User: What surface of DNA polymerase V from an unclassified Loktanella does this nanobody cover? Residues are numbered sequentially along each chain.

Target, possibly a single domain: MPVYQIDAPVLGEGHVVTLPILRASAGFPSPAGDDLEDEIDPIAWVVRHPASTFWWRVEGDCLWDVGIRDGDIIAVDRAGKRRLGRAVLAVVEGAVTAKILRKRDGKYFLAPANSREPFPDIELTEDSEIWGVIAGIVRRYDLA

Starting nanobody: EVQLVESGGGLVQAGGSLRLSCVASGINIENDWIAWYRQPPGNERDWVATIKGDKTWYADSVKGRFTVSRDNAKNTLYLQMNSLEPEDTATYYCWDLDRQIWGQGTLVTVSS

Folding the sequences together gives this model.
Amino acid sequence: MPVYQIDAPVLGEGHVVTLPILRASAGFPSPAGDDLEDEIDPIAWVVRHPASTFWWRVEGDCLWDVGIRDGDIIAVDRAGKRRLGRAVLAVVEGAVTAKILRKRDGKYFLAPANSREPFPDIELTEDSEIWGVIAGIVRRYDLA
Amino acid sequence: EVQLVESGGGLVQAGGSLRLSCVASGINIENDWIAWYRQPPGNERDWVATIKGDKTWYADSVKGRFTVSRDNAKNTLYLQMNSLEPEDTATYYCWDLDRQIWGQGTLVTVSS
């Protein structure tokens, strides 16, 4: 599945919303008496390591089963731990792709996650690089 | 301060050759993943070629006709384009994947 970088969004630290439900439902401490005092930037909430996180646009549906869709904007953390089962962005034969990191028979490979249609597995070689780990997504629905 | 600047574009007849340059300043690109992309008029950007260290990769549409090379002393990448076809008409960009920097592009027009 090809992905391509959008111009990196310059999201200033001023994108702030008040999300009282998010604080309560996530088990975060909720201040008594004034649940709307804290400002929350949803983009900053997704991004654990701002200096190592970059935004990419997804093309294709090879990661459908993990909830990533064509047209999504994904946050990719270059400092993220490369754990098996995680969605990663990698460079393979010079091209950028997003897949699931797997291991089989002692070899690492990149797997699609789409039970609806087939996509090929890609074996990692010494010429491949896992560029980063997908940390989250932003998806806009068409409201017209 | 930090930038990539492409040059070498122009008008060329089909079958001709051009060499594009991508000069980096403010950063050392020797060990970075760097790619050439092109954007045909009215279309999206397409991958052309990638270089990392001594290794290069090419899109099927340019394989055998285009060659990427690097001069580390000049902090510069080159795209040698041979046997040009009208379908190669596009603005060509270099892109540093590791730093997420695009150049501003150089226009190549191939006339028949």
């Amino acid at each position: 599945m090809p992905v391509y970088q959008i111009d990196a969004p310059v999201l200033g630290e001023g994108h702030v919303v008040t999300l009282p439900i998010l604080r309560a439902s996530a088990g975060f401490p909720s201040p008594a008496g004034d649940d709307l005092e804290d400002e929350i930037d949803p983009i900053a909430w997704v991004v654990r390591h701002p200096a190592s996180t970059f935004w990419w646009r997804v093309e294709g549906d090879c990661l459908w089963d993990v909830g990533i869709r064509d047209g999504d904007i994904i946050a990719v953390d270059r400092a993220g731990k490369r754990r098996l089962g995680r969605a990663v962005l990698a460079v393979v034969e010079g091209a950028v792709t997003a897949k699931i990191l797997r291991k089989r028979d002692g070899k690492y490979f990149l797997a699609p996650a789409n039970s609806r249609e087939p996509f090929p597995d890609i074996e990692l070689t010494e010429d491949s690089e896992i560029w980063g780990v997908i940390a989250g997504i932003v998806r806009r629905y068409d409201l017209a | 301060e930090v930038q990539l600047v492409e040059s070498g574009g122009g008008l060329v007849q089909a079958g001709g050759s051009l060499r594009l340059s991508c000069v980096a300043s403010g950063i050392n690109i020797e060990n970075d993943w760097i790619a050439w992309y092109r954007q045909p008029p009215g279309n999206e950007r397409d991958w052309v070629a990638t270089i990392k260290g001594d290794k290069t990769w090419y899109a099927d549409s340019v394989k055998g006709r285009f060659t990427v090379s690097r001069d580390n002393a000049k902090n510069t990448l080159y795209l040698q384009m041979n046997s040009l076809e009208p379908e190669d008409t596009a603005t060509y960009y270099c892109w540093d994947l590791d730093r997420q920097i695009w150049g501003q592009g150089t226009l190549v027009t191939v006339s028949s």

Expert: It covers a patch of strands bearing the target's aromatic Phe54, Trp56 and Trp131, flanked by loops carrying Arg78, Glu93, Gly94 and Asp127. The binder's CDR3 lies on the aromatic residues, its CDR2 meets the Gly94 and Asp127 loops, and its CDR1 touches Val91 and Glu129. All structures and outcomes here are predicted rather than measured.

User: What does Leu97Phe do in CDR3?

Expert: Predicted affinity decreases sharply. The binder's Leu97 rests against the target's Trp56 and Trp131, whereas the mutant has no reliable docked position. A rigid ring may be too bulky here.

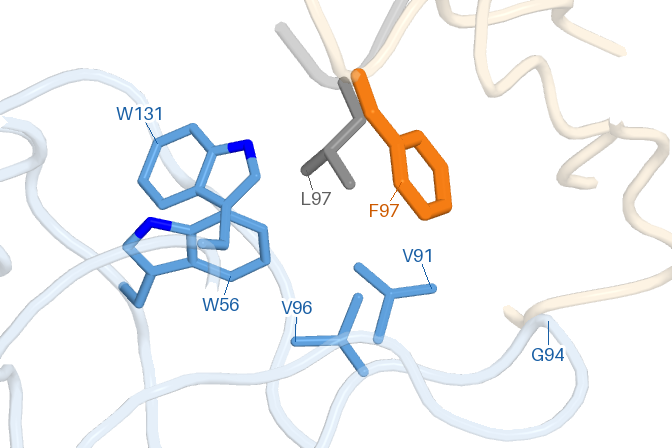
Leu97Phe near the target's Trp56 and Trp131, with the old side chain gray, the new one orange and target residues blue. Only one of the repeated predictions is pictured each time, with dashes for its possible hydrogen bonds; the text follows the consensus of the predictions, so the two can differ.

User: And Leu97Tyr + Asp98Ile?

Expert: The pair ranks far worse than the start, with no dependable pose. It puts another ring at 97 and removes the salt bridge from the binder's Asp98 to the target's Arg78. The ring could be enough to explain this, but the effects can't be separated.

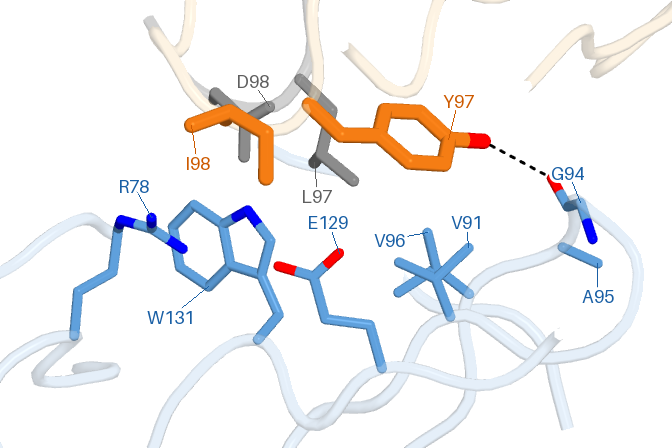
Leu97Tyr + Asp98Ile with the target's Arg78, Val96, Glu129 and Trp131.

User: What about Gln100Tyr, also in CDR3?

Expert: Predicted affinity increases, making this the running best. Glutamine hydrogen-bonds to the target's Gln5 and touches Phe54 and Trp131. Tyrosine gives up that bond, but lies against Phe54, Trp56 and Trp131 and hydrogen-bonds to the backbone of Trp55. A ring with a polar tip plausibly suits this aromatic patch. The pose also shifts: the binder's Leu97 leaves both tryptophans, and its Trp47 gains a hydrogen bond to the target's Gly94 backbone.

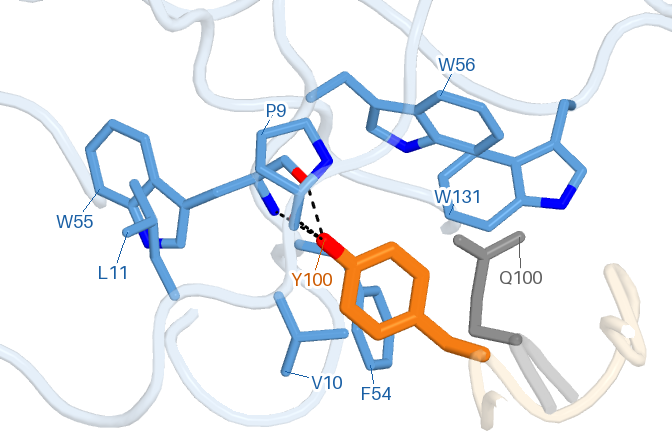
Gln100Tyr with the target's Phe54, Trp55, Trp56 and Trp131.

User: How does Asp98Ser fare on top of that?

Expert: It ranks better and is carried forward. Serine keeps the backbone hydrogen bond to the target's Arg78, while losing both the salt bridge and a close approach to the target's negative Glu129. Relieving that repulsion seems to be worth more than the salt bridge.

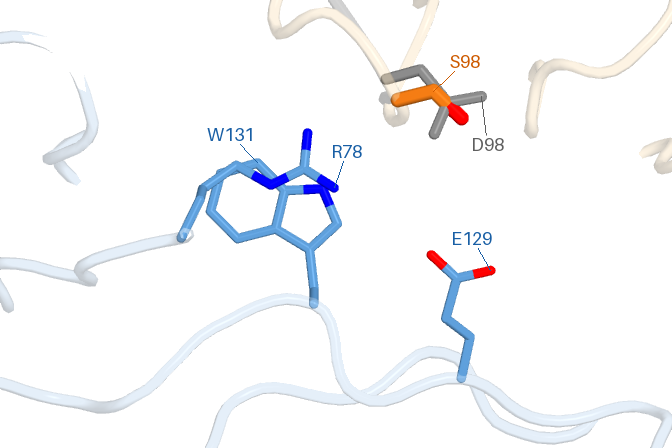
Asp98Ser beside the target's Arg78, Glu129 and Trp131.

User: Then Ser98Thr?

Expert: Predicted affinity is essentially unchanged, so serine stays. Threonine makes the same backbone bond to the target's Arg78, and its extra methyl group appears to add nothing.

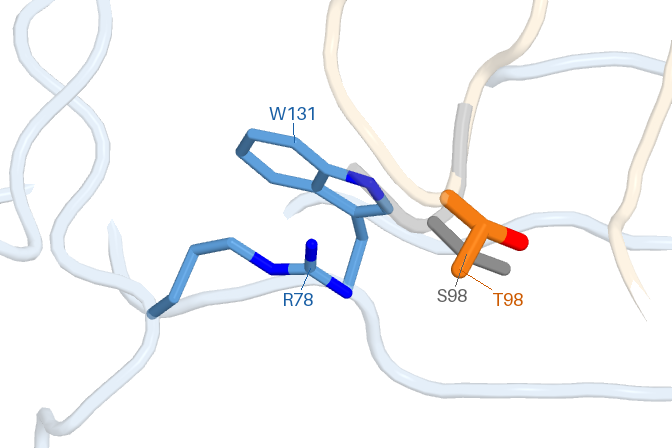
Ser98Thr beside the target's Arg78 and Trp131.

User: What happens with Trp57Asn in CDR2?

Expert: The predicted effect is strongly negative. The binder's Trp57 spreads over the target's Glu93, Gly94 and Asp127, and with asparagine the complex can't be placed with confidence. A short amide probably cannot replace that broad, flat surface.

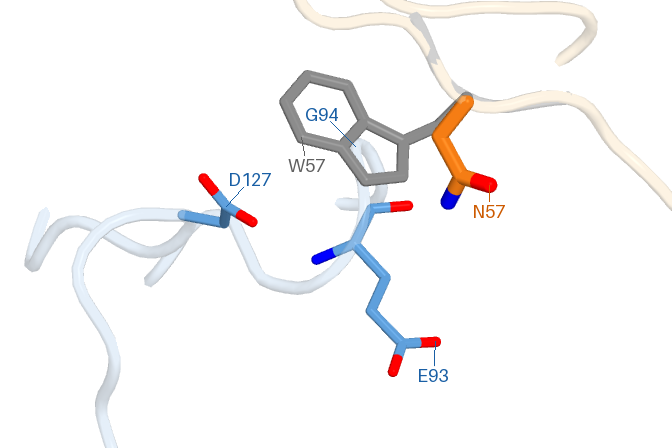
Trp57Asn laid onto the earlier pose, with the target's Glu93, Gly94 and Asp127.

User: And Thr50Ile, in the same CDR?

Expert: It ranks far worse than the running best. The binder's Thr50 sits against the target's Gly94 and hydrogen-bonds to its backbone. Isoleucine is larger and has no hydroxyl, which may be why no convincing pose emerges.

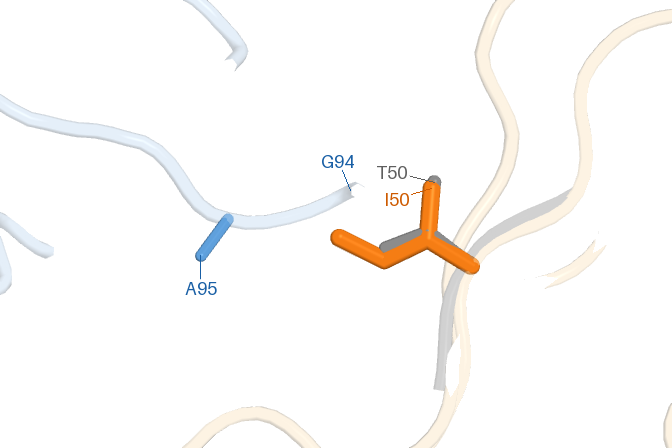
Thr50Ile laid onto the earlier pose, with the target's Gly94 and Ala95.

User: What does Thr50Tyr give?

Expert: Predicted affinity is much lower, and the docking is uncertain. Tyrosine has a hydroxyl, but at the far end of a ring. The close approach to the target's Gly94 likely needs a short side chain.

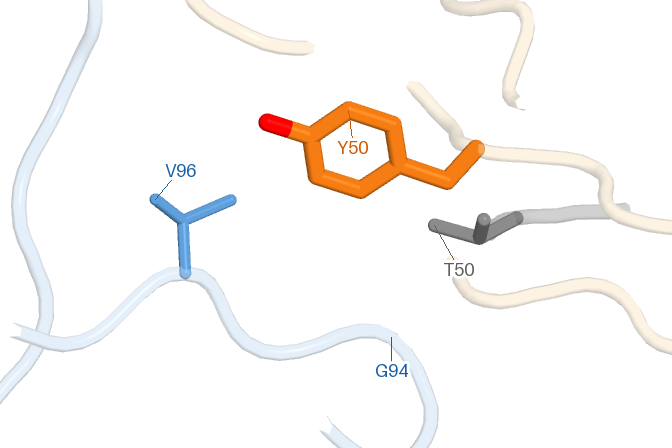
Thr50Tyr near the target's Gly94 and Val96.

User: How about Ser98Pro in CDR3?

Expert: Predicted affinity decreases. The backbone bond to the target's Arg78 survives, but contacts vanish elsewhere: the binder's Arg45 loses a salt bridge to the target's Asp7, its Leu97 leaves Val96, and its Trp102 leaves Gln5. Proline may constrain the loop enough to displace other residues.

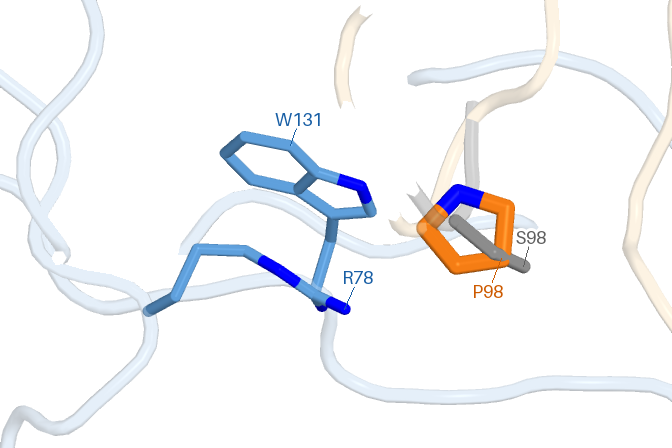
Ser98Pro beside the target's Arg78 and Trp131.

User: And Tyr100Met?

Expert: This step ranks worse. Methionine touches the target's Gln5, Phe54, Trp56 and Trp131, as tyrosine does in the running best, but lacks the hydrogen bond to the Trp55 backbone. The binder's Arg45 and Trp102 also lose Asp7, and its Leu97 loses Val96. Hydrophobic contact alone seems a poor substitute for a ring with a hydroxyl.

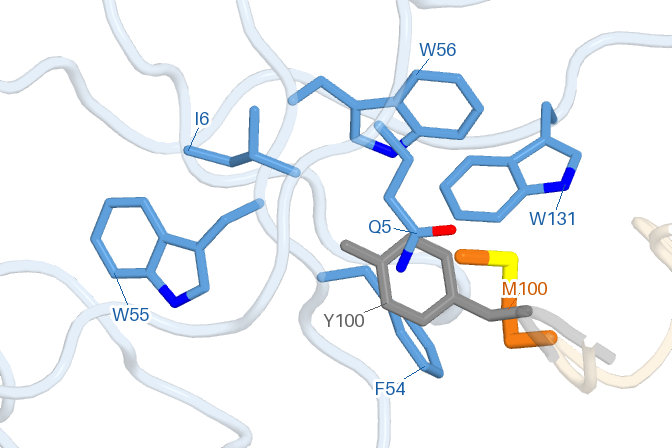
Tyr100Met with the target's Gln5, Phe54, Trp55, Trp56 and Trp131.

User: What comes of Trp95Thr + Leu97Ile, both in CDR3?

Expert: Predicted affinity is higher, and the pair joins the running best. Tryptophan rests on the target's Gln5, which threonine only grazes. Isoleucine keeps leucine's contact with the target's Val96 and its backbone hydrogen bond to Trp131. Elsewhere, the binder's Tyr37 reaches the target's Tyr4 and its Tyr100 bonds to the Ile6 backbone, although its Arg45 loses the Asp7 salt bridge and its Asp46 nears the like-charged Glu59. Less bulk may let the binder settle differently, but neither mutation can be credited alone.

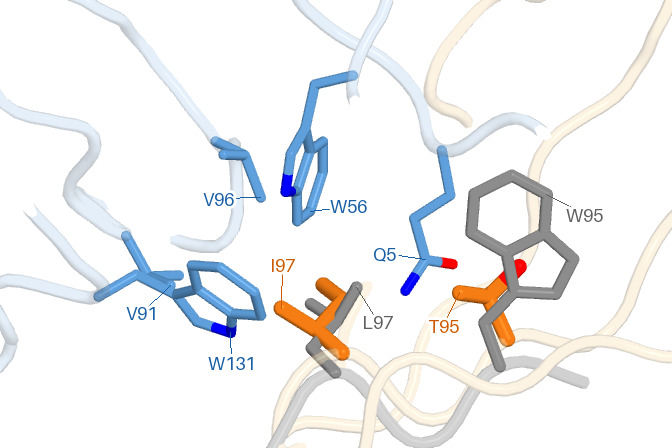
Trp95Thr + Leu97Ile with the target's Gln5, Trp56, Val96 and Trp131.

User: What is the effect of Trp57Gly?

Expert: Predicted affinity decreases steeply. Where tryptophan covers the target's Glu93, Gly94 and Asp127, glycine just brushes Glu93. The binder's Trp33 also slips off Glu129 and its Arg45 off Tyr4, suggesting that the ring steadies the wider interface.

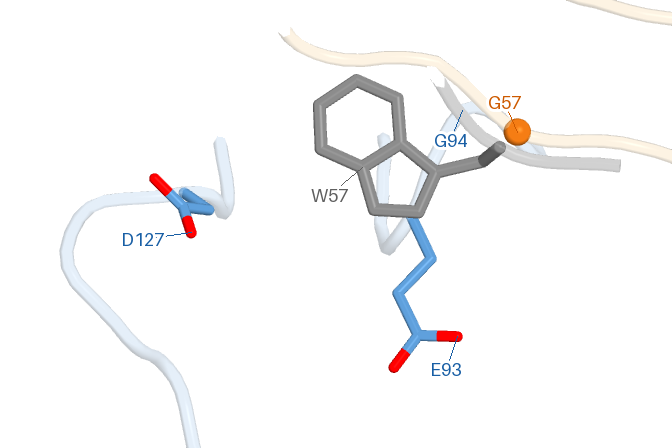
Trp57Gly with the target's Glu93, Gly94 and Asp127.

User: And Ile97Arg?

Expert: It ranks far worse, and no trustworthy pose is found. Isoleucine lies against the target's Val96 and bonds through its backbone to Trp131. A long, charged side chain is probably a poor match for these hydrophobic neighbors.

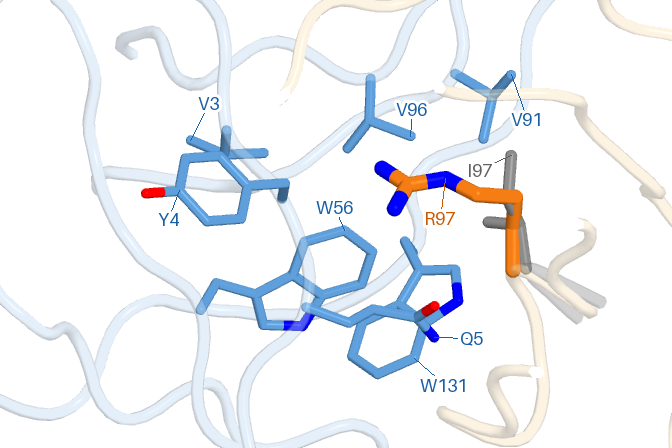
Ile97Arg laid onto the earlier pose, with the target's Trp56, Val91, Val96 and Trp131.

User: How does Trp57Lys + Thr95Ile do?

Expert: The predicted effect is large and negative, with the binder's placement unresolved. Lysine might seem suited to the target's acidic Glu93 and Asp127, but it removes the ring that covers them. The binder's Thr95 hardly reaches the target's Gln5, so the other steps at 57 make lysine the likelier cause, though it isn't isolated.

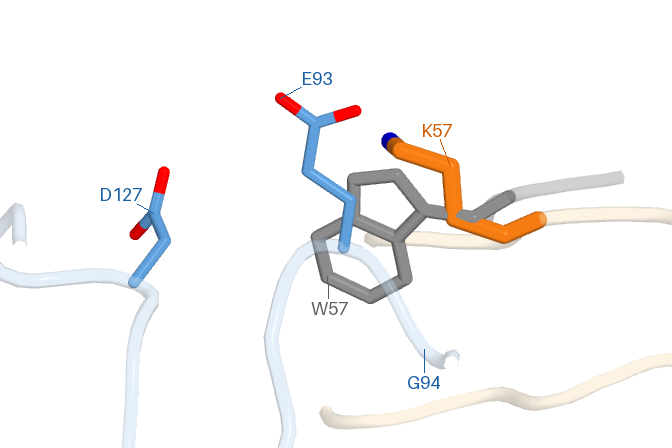
Trp57Lys with the target's Glu93, Gly94 and Asp127.

User: What about Thr50Ser + Ile101Val?

Expert: Predicted affinity is lower, so the running best stands. Serine keeps threonine's contact and hydrogen bond with the target's Gly94, and valine, like isoleucine, only skims Gln5. The binder's Trp102 gains a hydrogen bond to Asp7 while its Trp33 stops packing against Glu129. These contacts don't clearly explain the drop.

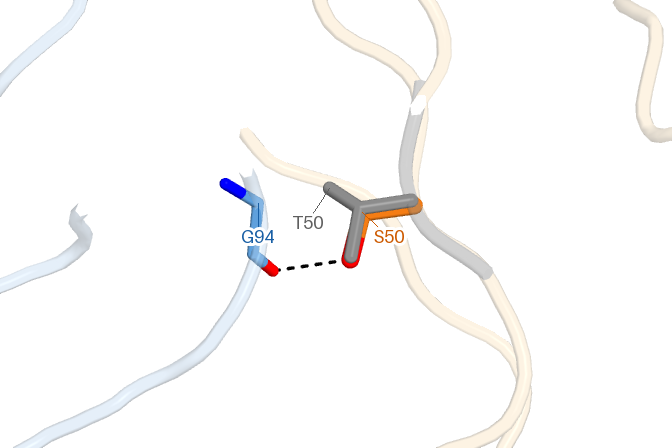
Thr50Ser beside the target's Gly94.

User: Which design is best overall?

Expert: The one carrying Trp95Thr + Leu97Ile + Asp98Ser + Gln100Tyr. It ranks far better than the start, and its interface is predicted with confidence.

Its sequence: EVQLVESGGGLVQAGGSLRLSCVASGINIENDWIAWYRQPPGNERDWVATIKGDKTWYADSVKGRFTVSRDNAKNTLYLQMNSLEPEDTATYYCTDISRYIWGQGTLVTVSS

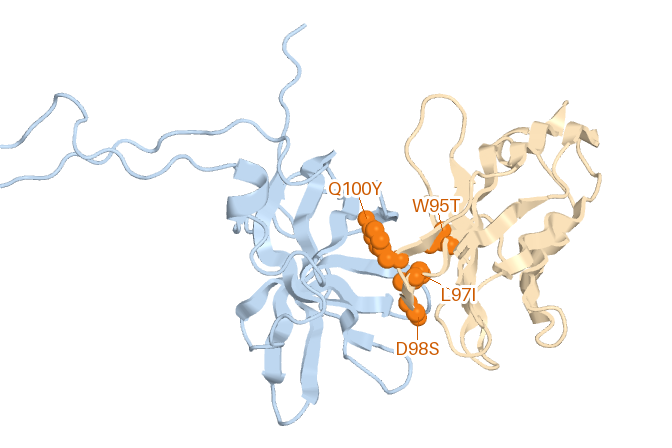
The whole final complex, with the target pale blue, the binder pale orange and side chains that differ from the start as orange spheres.

User: What does this target want from a binder?

Expert: In CDR3, the predictions favor tyrosine at 100, with its ring on the target's aromatic patch and hydrogen bonds to the backbone of Ile6 and Trp55. They favor a medium aliphatic residue at 97 against the target's Val96, and neutral serine or threonine at 98 beside Arg78. Threonine at 95 is supported only together with isoleucine at 97.

In CDR2, they favor tryptophan at 57 across the target's Glu93, Gly94 and Asp127, and threonine at 50 against Gly94. The binder's Trp33, Trp47, Lys55 and Trp102 also make contacts, but are never varied.

The predictions argue against rings or arginine at 97, aspartate or proline at 98, glutamine or methionine at 100, larger side chains at 50, and giving up the tryptophan at 57.